# Designing a minibinder for uroporphyrinogen-III synthase

Our target was uroporphyrinogen-III synthase from Stappiaceae.

Target sequence: MEAPLLEFRSCPPASFGLQTVAALAVTSRRSVAVLSHHTEIELLRKLTVFAVGEATAGACRSAGFKRVFTAGGDLEALANLVCSHKAEISGRQLLYPAAADRAGDLVGLLAKMDIECRLSVVYAMEPVAGFPVDALSAVRQRRTDRILVYSRRTAEVLQDLIVSEGLEHNFSGLPVYAISQQAAEPISKMMKVHVADAPNEKALLDLALAEC

Starting binder: DERETLVASATPGVVLVPRNPNRSVIARRYEDEDDNPEVLSIYVRDRRDPDRPRRASYTFDDDGRVRFSADNISEREAREIAREQGLEDLLRDS

Modelled complex:
Amino acid sequence: MEAPLLEFRSCPPASFGLQTVAALAVTSRRSVAVLSHHTEIELLRKLTVFAVGEATAGACRSAGFKRVFTAGGDLEALANLVCSHKAEISGRQLLYPAAADRAGDLVGLLAKMDIECRLSVVYAMEPVAGFPVDALSAVRQRRTDRILVYSRRTAEVLQDLIVSEGLEHNFSGLPVYAISQQAAEPISKMMKVHVADAPNEKALLDLALAEC
Amino acid sequence: DERETLVASATPGVVLVPRNPNRSVIARRYEDEDDNPEVLSIYVRDRRDPDRPRRASYTFDDDGRVRFSADNISEREAREIAREQGLEDLLRDS
Repeated sequence: MEAPLLEFRSCPPASFGLQTVAALAVTSRRSVAVLSHHTEIELLRKLTVFAVGEATAGACRSAGFKRVFTAGGDLEALANLVCSHKAEISGRQLLYPAAADRAGDLVGLLAKMDIECRLSVVYAMEPVAGFPVDALSAVRQRRTDRILVYSRRTAEVLQDLIVSEGLEHNFSGLPVYAISQQAAEPISKMMKVHVADAPNEKALLDLALAEC
Repeated sequence: DERETLVASATPGVVLVPRNPNRSVIARRYEDEDDNPEVLSIYVRDRRDPDRPRRASYTFDDDGRVRFSADNISEREAREIAREQGLEDLLRDS
């Protein structure tokens, strides 16, 4: 049973200020989805797009972007790709429509290459207001005996909800199986945590669902 | 960094596993924020055959095509499980 702890919220600006923008950088299909429903989409489609990798590039092409370049799948590769097109950008900005919360610092990487990158927050993954009702019922009735944790952020929200709703006794006997050590850290003081051998779902499920 | 990317986009929540079932079924959808394809993952553990966990994944590419991969489970069985979990509609768009 899934217990959603983060909610997607679209929050683009009314205008991106495209007069000063030479190109786009995108690192998530969620950003592409927000752009595709934006009132400025016809203007955005005319811009060159630097996508972090093939899945994001494919989303850009499906959304009607005409000139899409694809990096090797990480922020350093994306920054290097943008740098190889620096002359096209010079004197203007690279627009970076992105999440409110980000794992890396593309703006900082590009600043080291003398490329002006303007972050525009277009979506957020926000904590839910309360523990999902069906999941809470399952925990209170002891119908569940293990928890799988896939990210640090969701572990933090889980801990905050356990504390704020007074659920410590309901969760104290439930072992946690985390996809990585980083995902384990927020709850490791409260709960017994087992960490997968590799940061992927197969390794997590092999660990969590192995025979007792 | 790459581990953090996978974890950040894997799921918007946690998964609660049913207490001591004869058959455990986990079916969930996730999207990697940085550049992983959208995946529907199905995992079945049967206590009568514990050494042969059954796994299926449906990877959704940007053209709307679906790639199926599986260990010890037929696509027919995987689709039946998806239907039982209320997720079959995700497979119709492929």

Every structure and outcome here comes from a prediction model, not an experiment, and may not reflect real binding.

## The first strand and its surroundings

We began with L16R and Y43F. Binder L16 paired its backbone with target M1 and lay against A135, V139, T144 and I147; binder Y43 touched target L205 and L209 and hydrogen-bonded to D206. In this variant, predicted binding was far weaker than in the starting design, which remained the current lead. No reliable pose emerged. A charge in a mostly nonpolar pocket may have been costly, as may the lost hydroxyl.

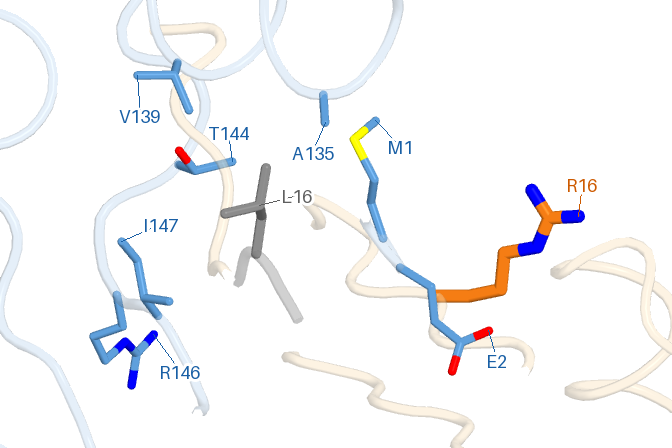
L16R on the earlier pose, near target M1, A135 and I147, with the old side chain gray, the new orange and the target blue. In every panel, a dashed line is a polar contact in that particular model; the text counts only contacts that most of the models share.

Next came V15P and L16F. Binder V15 made backbone hydrogen bonds with target L148 and touched Y150, and L16 sat in the pocket we just saw. The pair appeared to compromise predicted binding severely, leaving no trustworthy pose. Proline lacks the amide hydrogen used in strand pairing, and phenylalanine may have crowded the pocket.

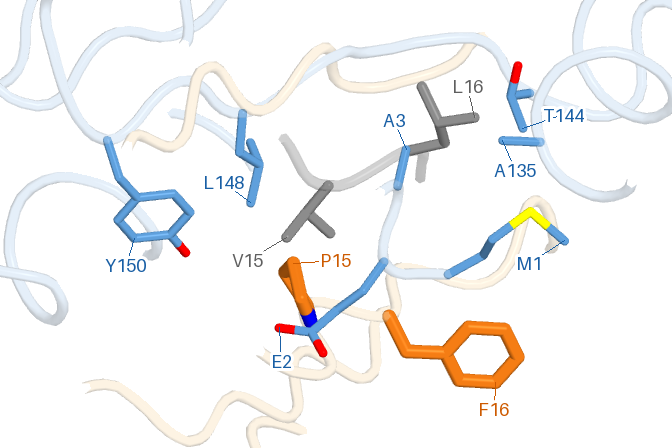
V15P and L16F on the earlier pose, near target M1, L148 and Y150.

Then we had G13R and P18L. Binder G13 only grazed target A3 to L5 and T154, and P18 skimmed target R143 to R146. These mutations were predicted to stabilize the complex greatly, giving us a new lead. The pose shifted, with R13 lying along target E2, A3 and P4, and L18 reaching M1. Covering more of the target's opening strand probably helped, though we could not divide the credit.

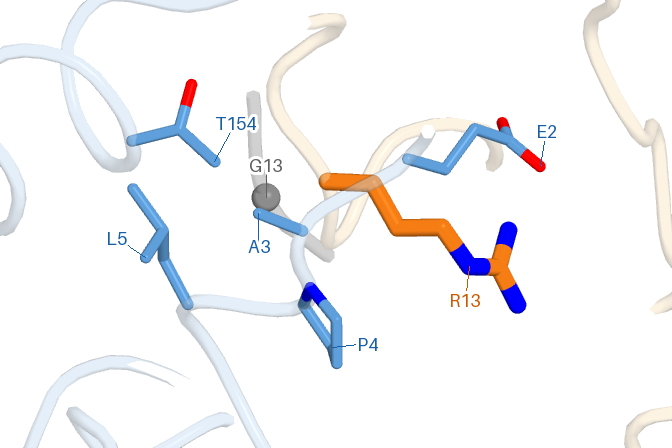
G13R beside target E2, A3 and P4.

On that background came V14I and N36R. Binder V14 paired with target A3 and touched L5, while N36 had no lasting contact. The modelled bond was stronger than in the current lead, so both mutations were kept. I14 extended its packing to target A3, I147 and L158, and R36 stayed unengaged. The extra methyl group plausibly filled a hydrophobic pocket better.

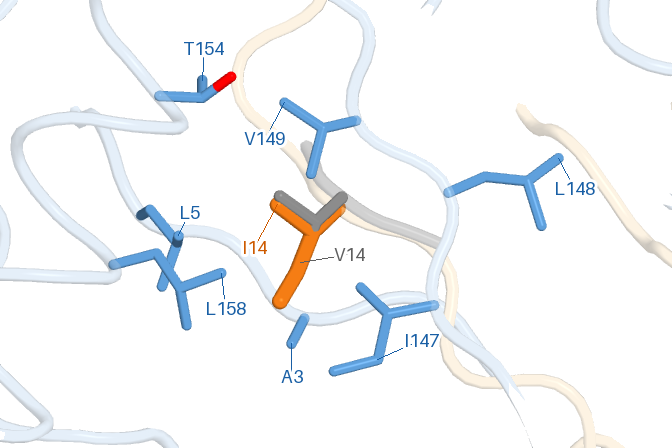
V14I among target L5, I147 and L158.

## The face toward the target's last helix

The next variant combined S24G and Y43L. Binder S24 hydrogen-bonded to target R146, and Y43 now rested on L205. Predicted binding fell sharply. The pose moved, and although L43 touched target L205 and L209, G24 lost the bond to R146. Glycine's flexibility may also have loosened the binder's second strand.

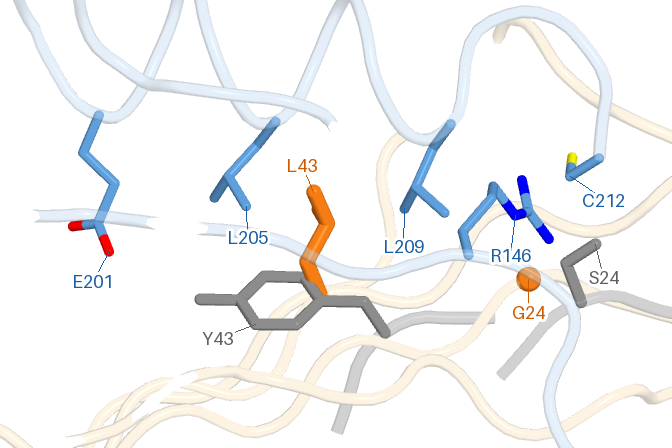
S24G and Y43L near target R146, L205 and L209.

## The first strand and the loop beyond it

Consider L18F with R19H. Binder L18 by now only brushed target M1 and the region around T144, whereas R19 hydrogen-bonded to the backbone of target R142, R143 and T144. The computed result was a much less stable complex, with no dependable pose. Histidine may have been too short for arginine's bonds, though the bulkier F18 could also have mattered.

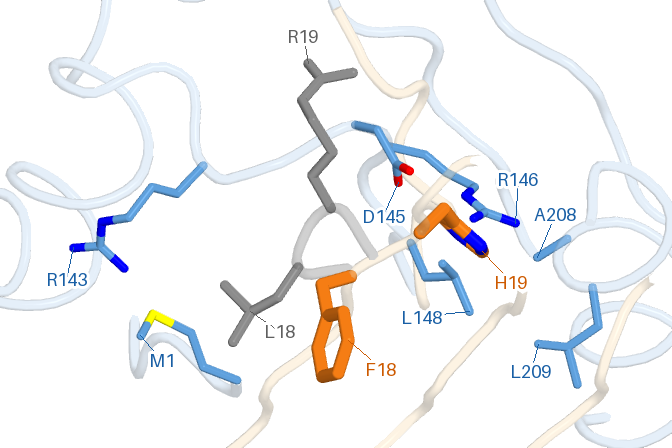
L18F and R19H on the earlier pose, near target M1, R143 and D145.

## Across the binder's sheet

We turned to I14L and R28L. Binder I14 occupied the pocket by target L5 and I147; R28 formed salt bridges with target E2 and E201 and hydrogen-bonded to Y150. Predicted binding was about as strong as in the current lead, which stayed. L14 still filled the pocket, L28 found target L205, and binder R13 picked up a salt bridge to E2. These contacts may have offset the losses.

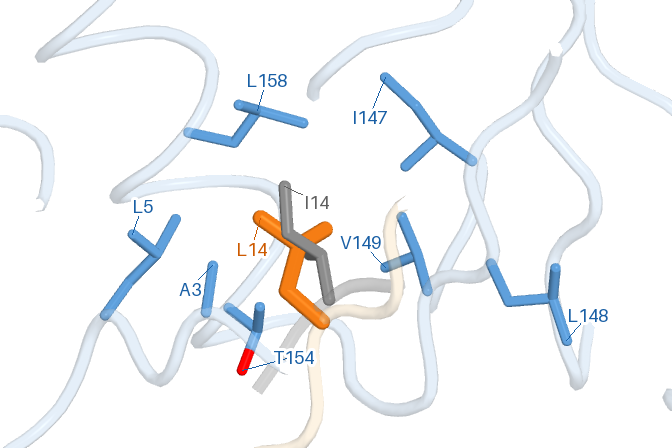
I14L among target L5, I147, T154 and L158.

Then came I26L and Y30R. Binder I26 nestled against target L148, L205 and L209, and Y30 hydrogen-bonded to target E201. In the model, the pair badly compromised binding. L26 lost L209, the new arginine found no stable partner, and binder R28 let go of its bonds to E2 and Y150. A poorer fit, the missing tyrosine or both could have been responsible.

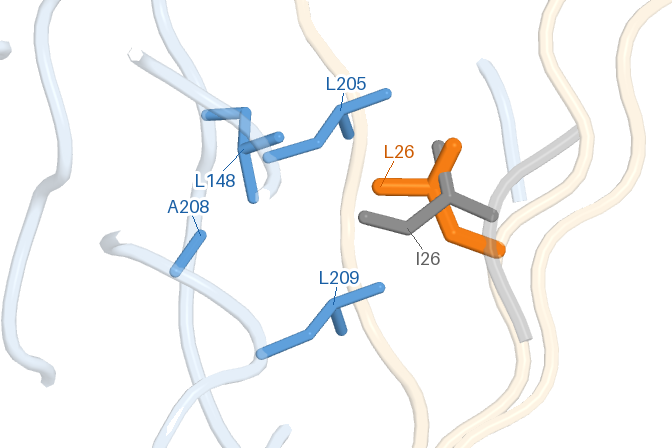
I26L beside target L148, L205 and L209.

## Along the target's opening strand

R13Q and I14Q replaced the binder arginine lying over target E2 to P4 and the isoleucine tucked against L5 and I147. They were predicted to destabilize the complex heavily, and no convincing pose remained. A polar amide probably suited the hydrophobic pocket poorly, and the lost charge near E2 may have added to the cost.

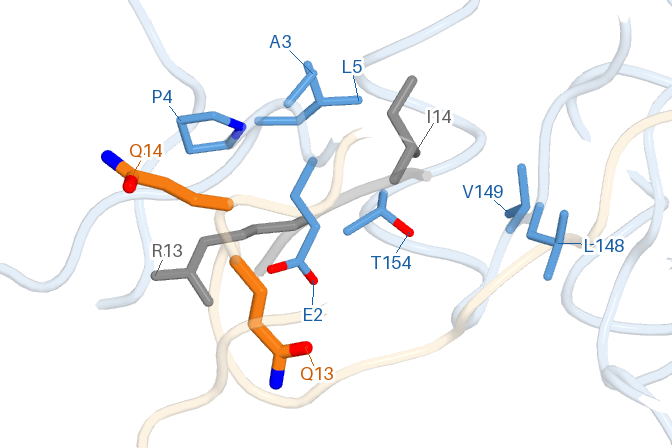
R13Q and I14Q on the earlier pose, near target E2, P4 and L5.

Next were L6P and P12E. The binder's L6 had no persistent contact, while P12 made backbone bonds with the target's L5 and L6. The expected bond was stronger, and this variant became the current lead. P6 made no steady contact either, but E12 kept the backbone bonds, touched target M125 and formed a salt bridge with target R30. That charge pairing was a likely contributor, alongside a new bridge from binder R13 to target E2.

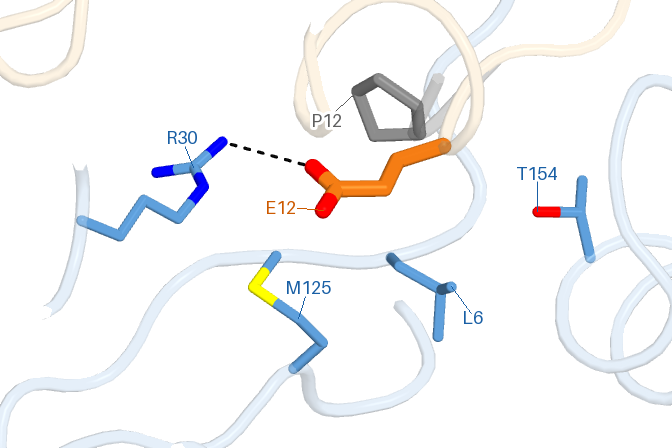
P12E near target L6, R30 and M125.

## The centre and edges of the interface

Now take E4A with I26A. Binder E4 skimmed target G53 to A55, while I26 sat on L148, L205 and L209. Predicted binding suffered greatly. The pose shifted, A4 had no steady contact, and A26 scarcely reached the leucines. Alanine probably left that hydrophobic patch underfilled, although the mutations were not tested separately.

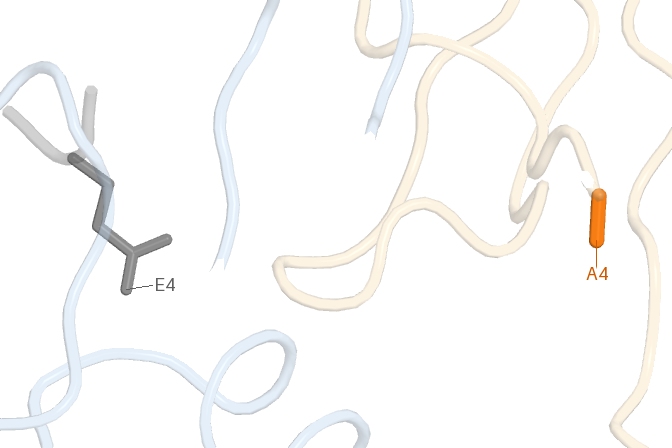
E4A, with the old binder laid onto the new pose and no target residue near enough to draw.

T11H and R13K followed. Binder T11 touched target Y150 and bonded through its backbone to T154; R13 covered target E2 to P4. Computed stability was essentially unchanged, and we kept the current lead. H11 bonded to target Y150 and S151 instead, and K13 preserved the packing and the E2 salt bridge, suggesting that either long, positive side chain could serve.

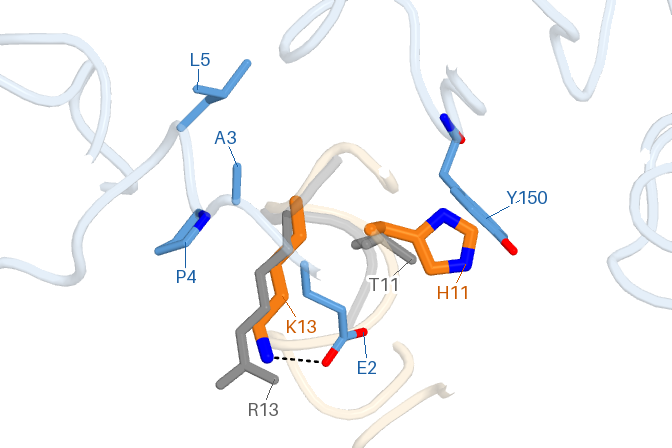
T11H and R13K near target E2, P4 and Y150.

Then we came to R19Q and R47I. Binder R19 held the backbone of target R142 to T144, and R47 hydrogen-bonded to C212 while sitting near the like-charged R146. Modelled binding was far weaker than in the current lead. Q19 kept its backbone pairing with R143 but lost the bonds to R142 and T144, and I47 hardly touched C212. Those losses apparently outweighed any relief from charge repulsion.

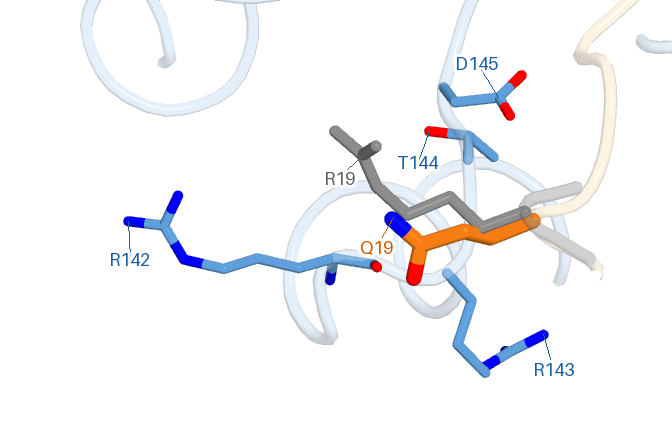
R19Q beside target R142 to D145.

Another variant paired V15L with Y30M. Binder V15 lay against target L148, and Y30 bonded to target E201. The prediction was for reduced binding. L15 added contacts with target E2 and Y150, but M30 had no steady partner, and binder R28 lost its bridge to E2. As with Y30R, losing the hydroxyl's bond to E201 was a plausible cause.

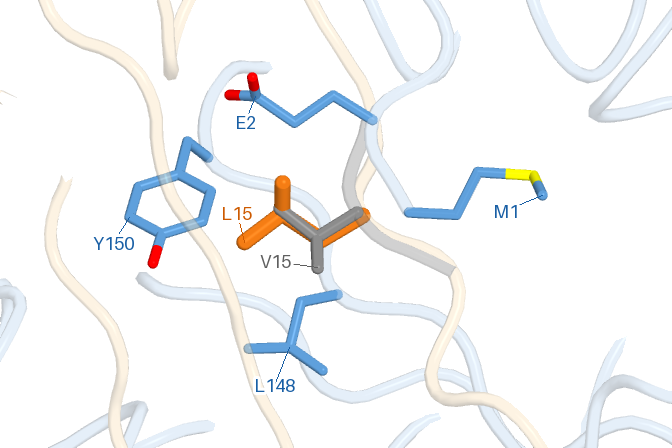
V15L near target E2, L148 and Y150.

I14V and L18P restored the starting residues where binder I14 touched target A3, L5 and I147, and L18 grazed M1. This was predicted to destabilize the complex. V14 stopped packing against A3, P18 no longer reached M1, and binder R13 slipped off A3 and P4. Thinner packing along the strand probably contributed.

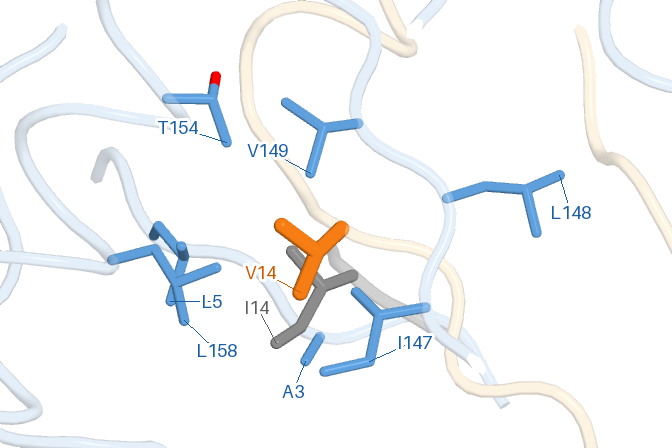
I14V among target A3, L5 and I147.

## What this target wants

The best design carried L6P, P12E, G13R, V14I, P18L and N36R. It had a confidently modelled interface and was predicted to bind far better than the starting design.

Final binder: DERETPVASATERIVLVLRNPNRSVIARRYEDEDDRPEVLSIYVRDRRDPDRPRRASYTFDDDGRVRFSADNISEREAREIAREQGLEDLLRDS

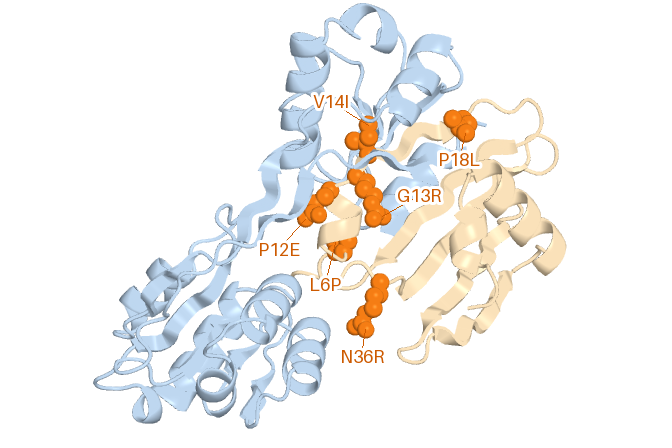
The final complex, with the target pale blue, the binder pale orange and the changed side chains as orange spheres.

The predictions favored a binder strand whose backbone paired with both the target's opening residues and its D145 to L148 stretch. Along it, they preferred isoleucine or leucine at binder position 14, valine at 15 and leucine at 16. Nearby, they favored glutamate at 12 facing target R30, arginine or lysine at 13 facing E2, and arginine at 19 to hold the target's loop backbone.

Elsewhere on the binder, they favored keeping I26 on the target's leucine patch, Y43 on L205, and the hydrogen bonds from S24 to R146, Y30 to E201 and R47 to C212. Since mutations came in pairs, each preference was an inference. The changes to avoid, by these predictions, were proline in the middle of the pairing strand, polar side chains at 14 or 16, aromatic bulk at 16, and a small residue at 26.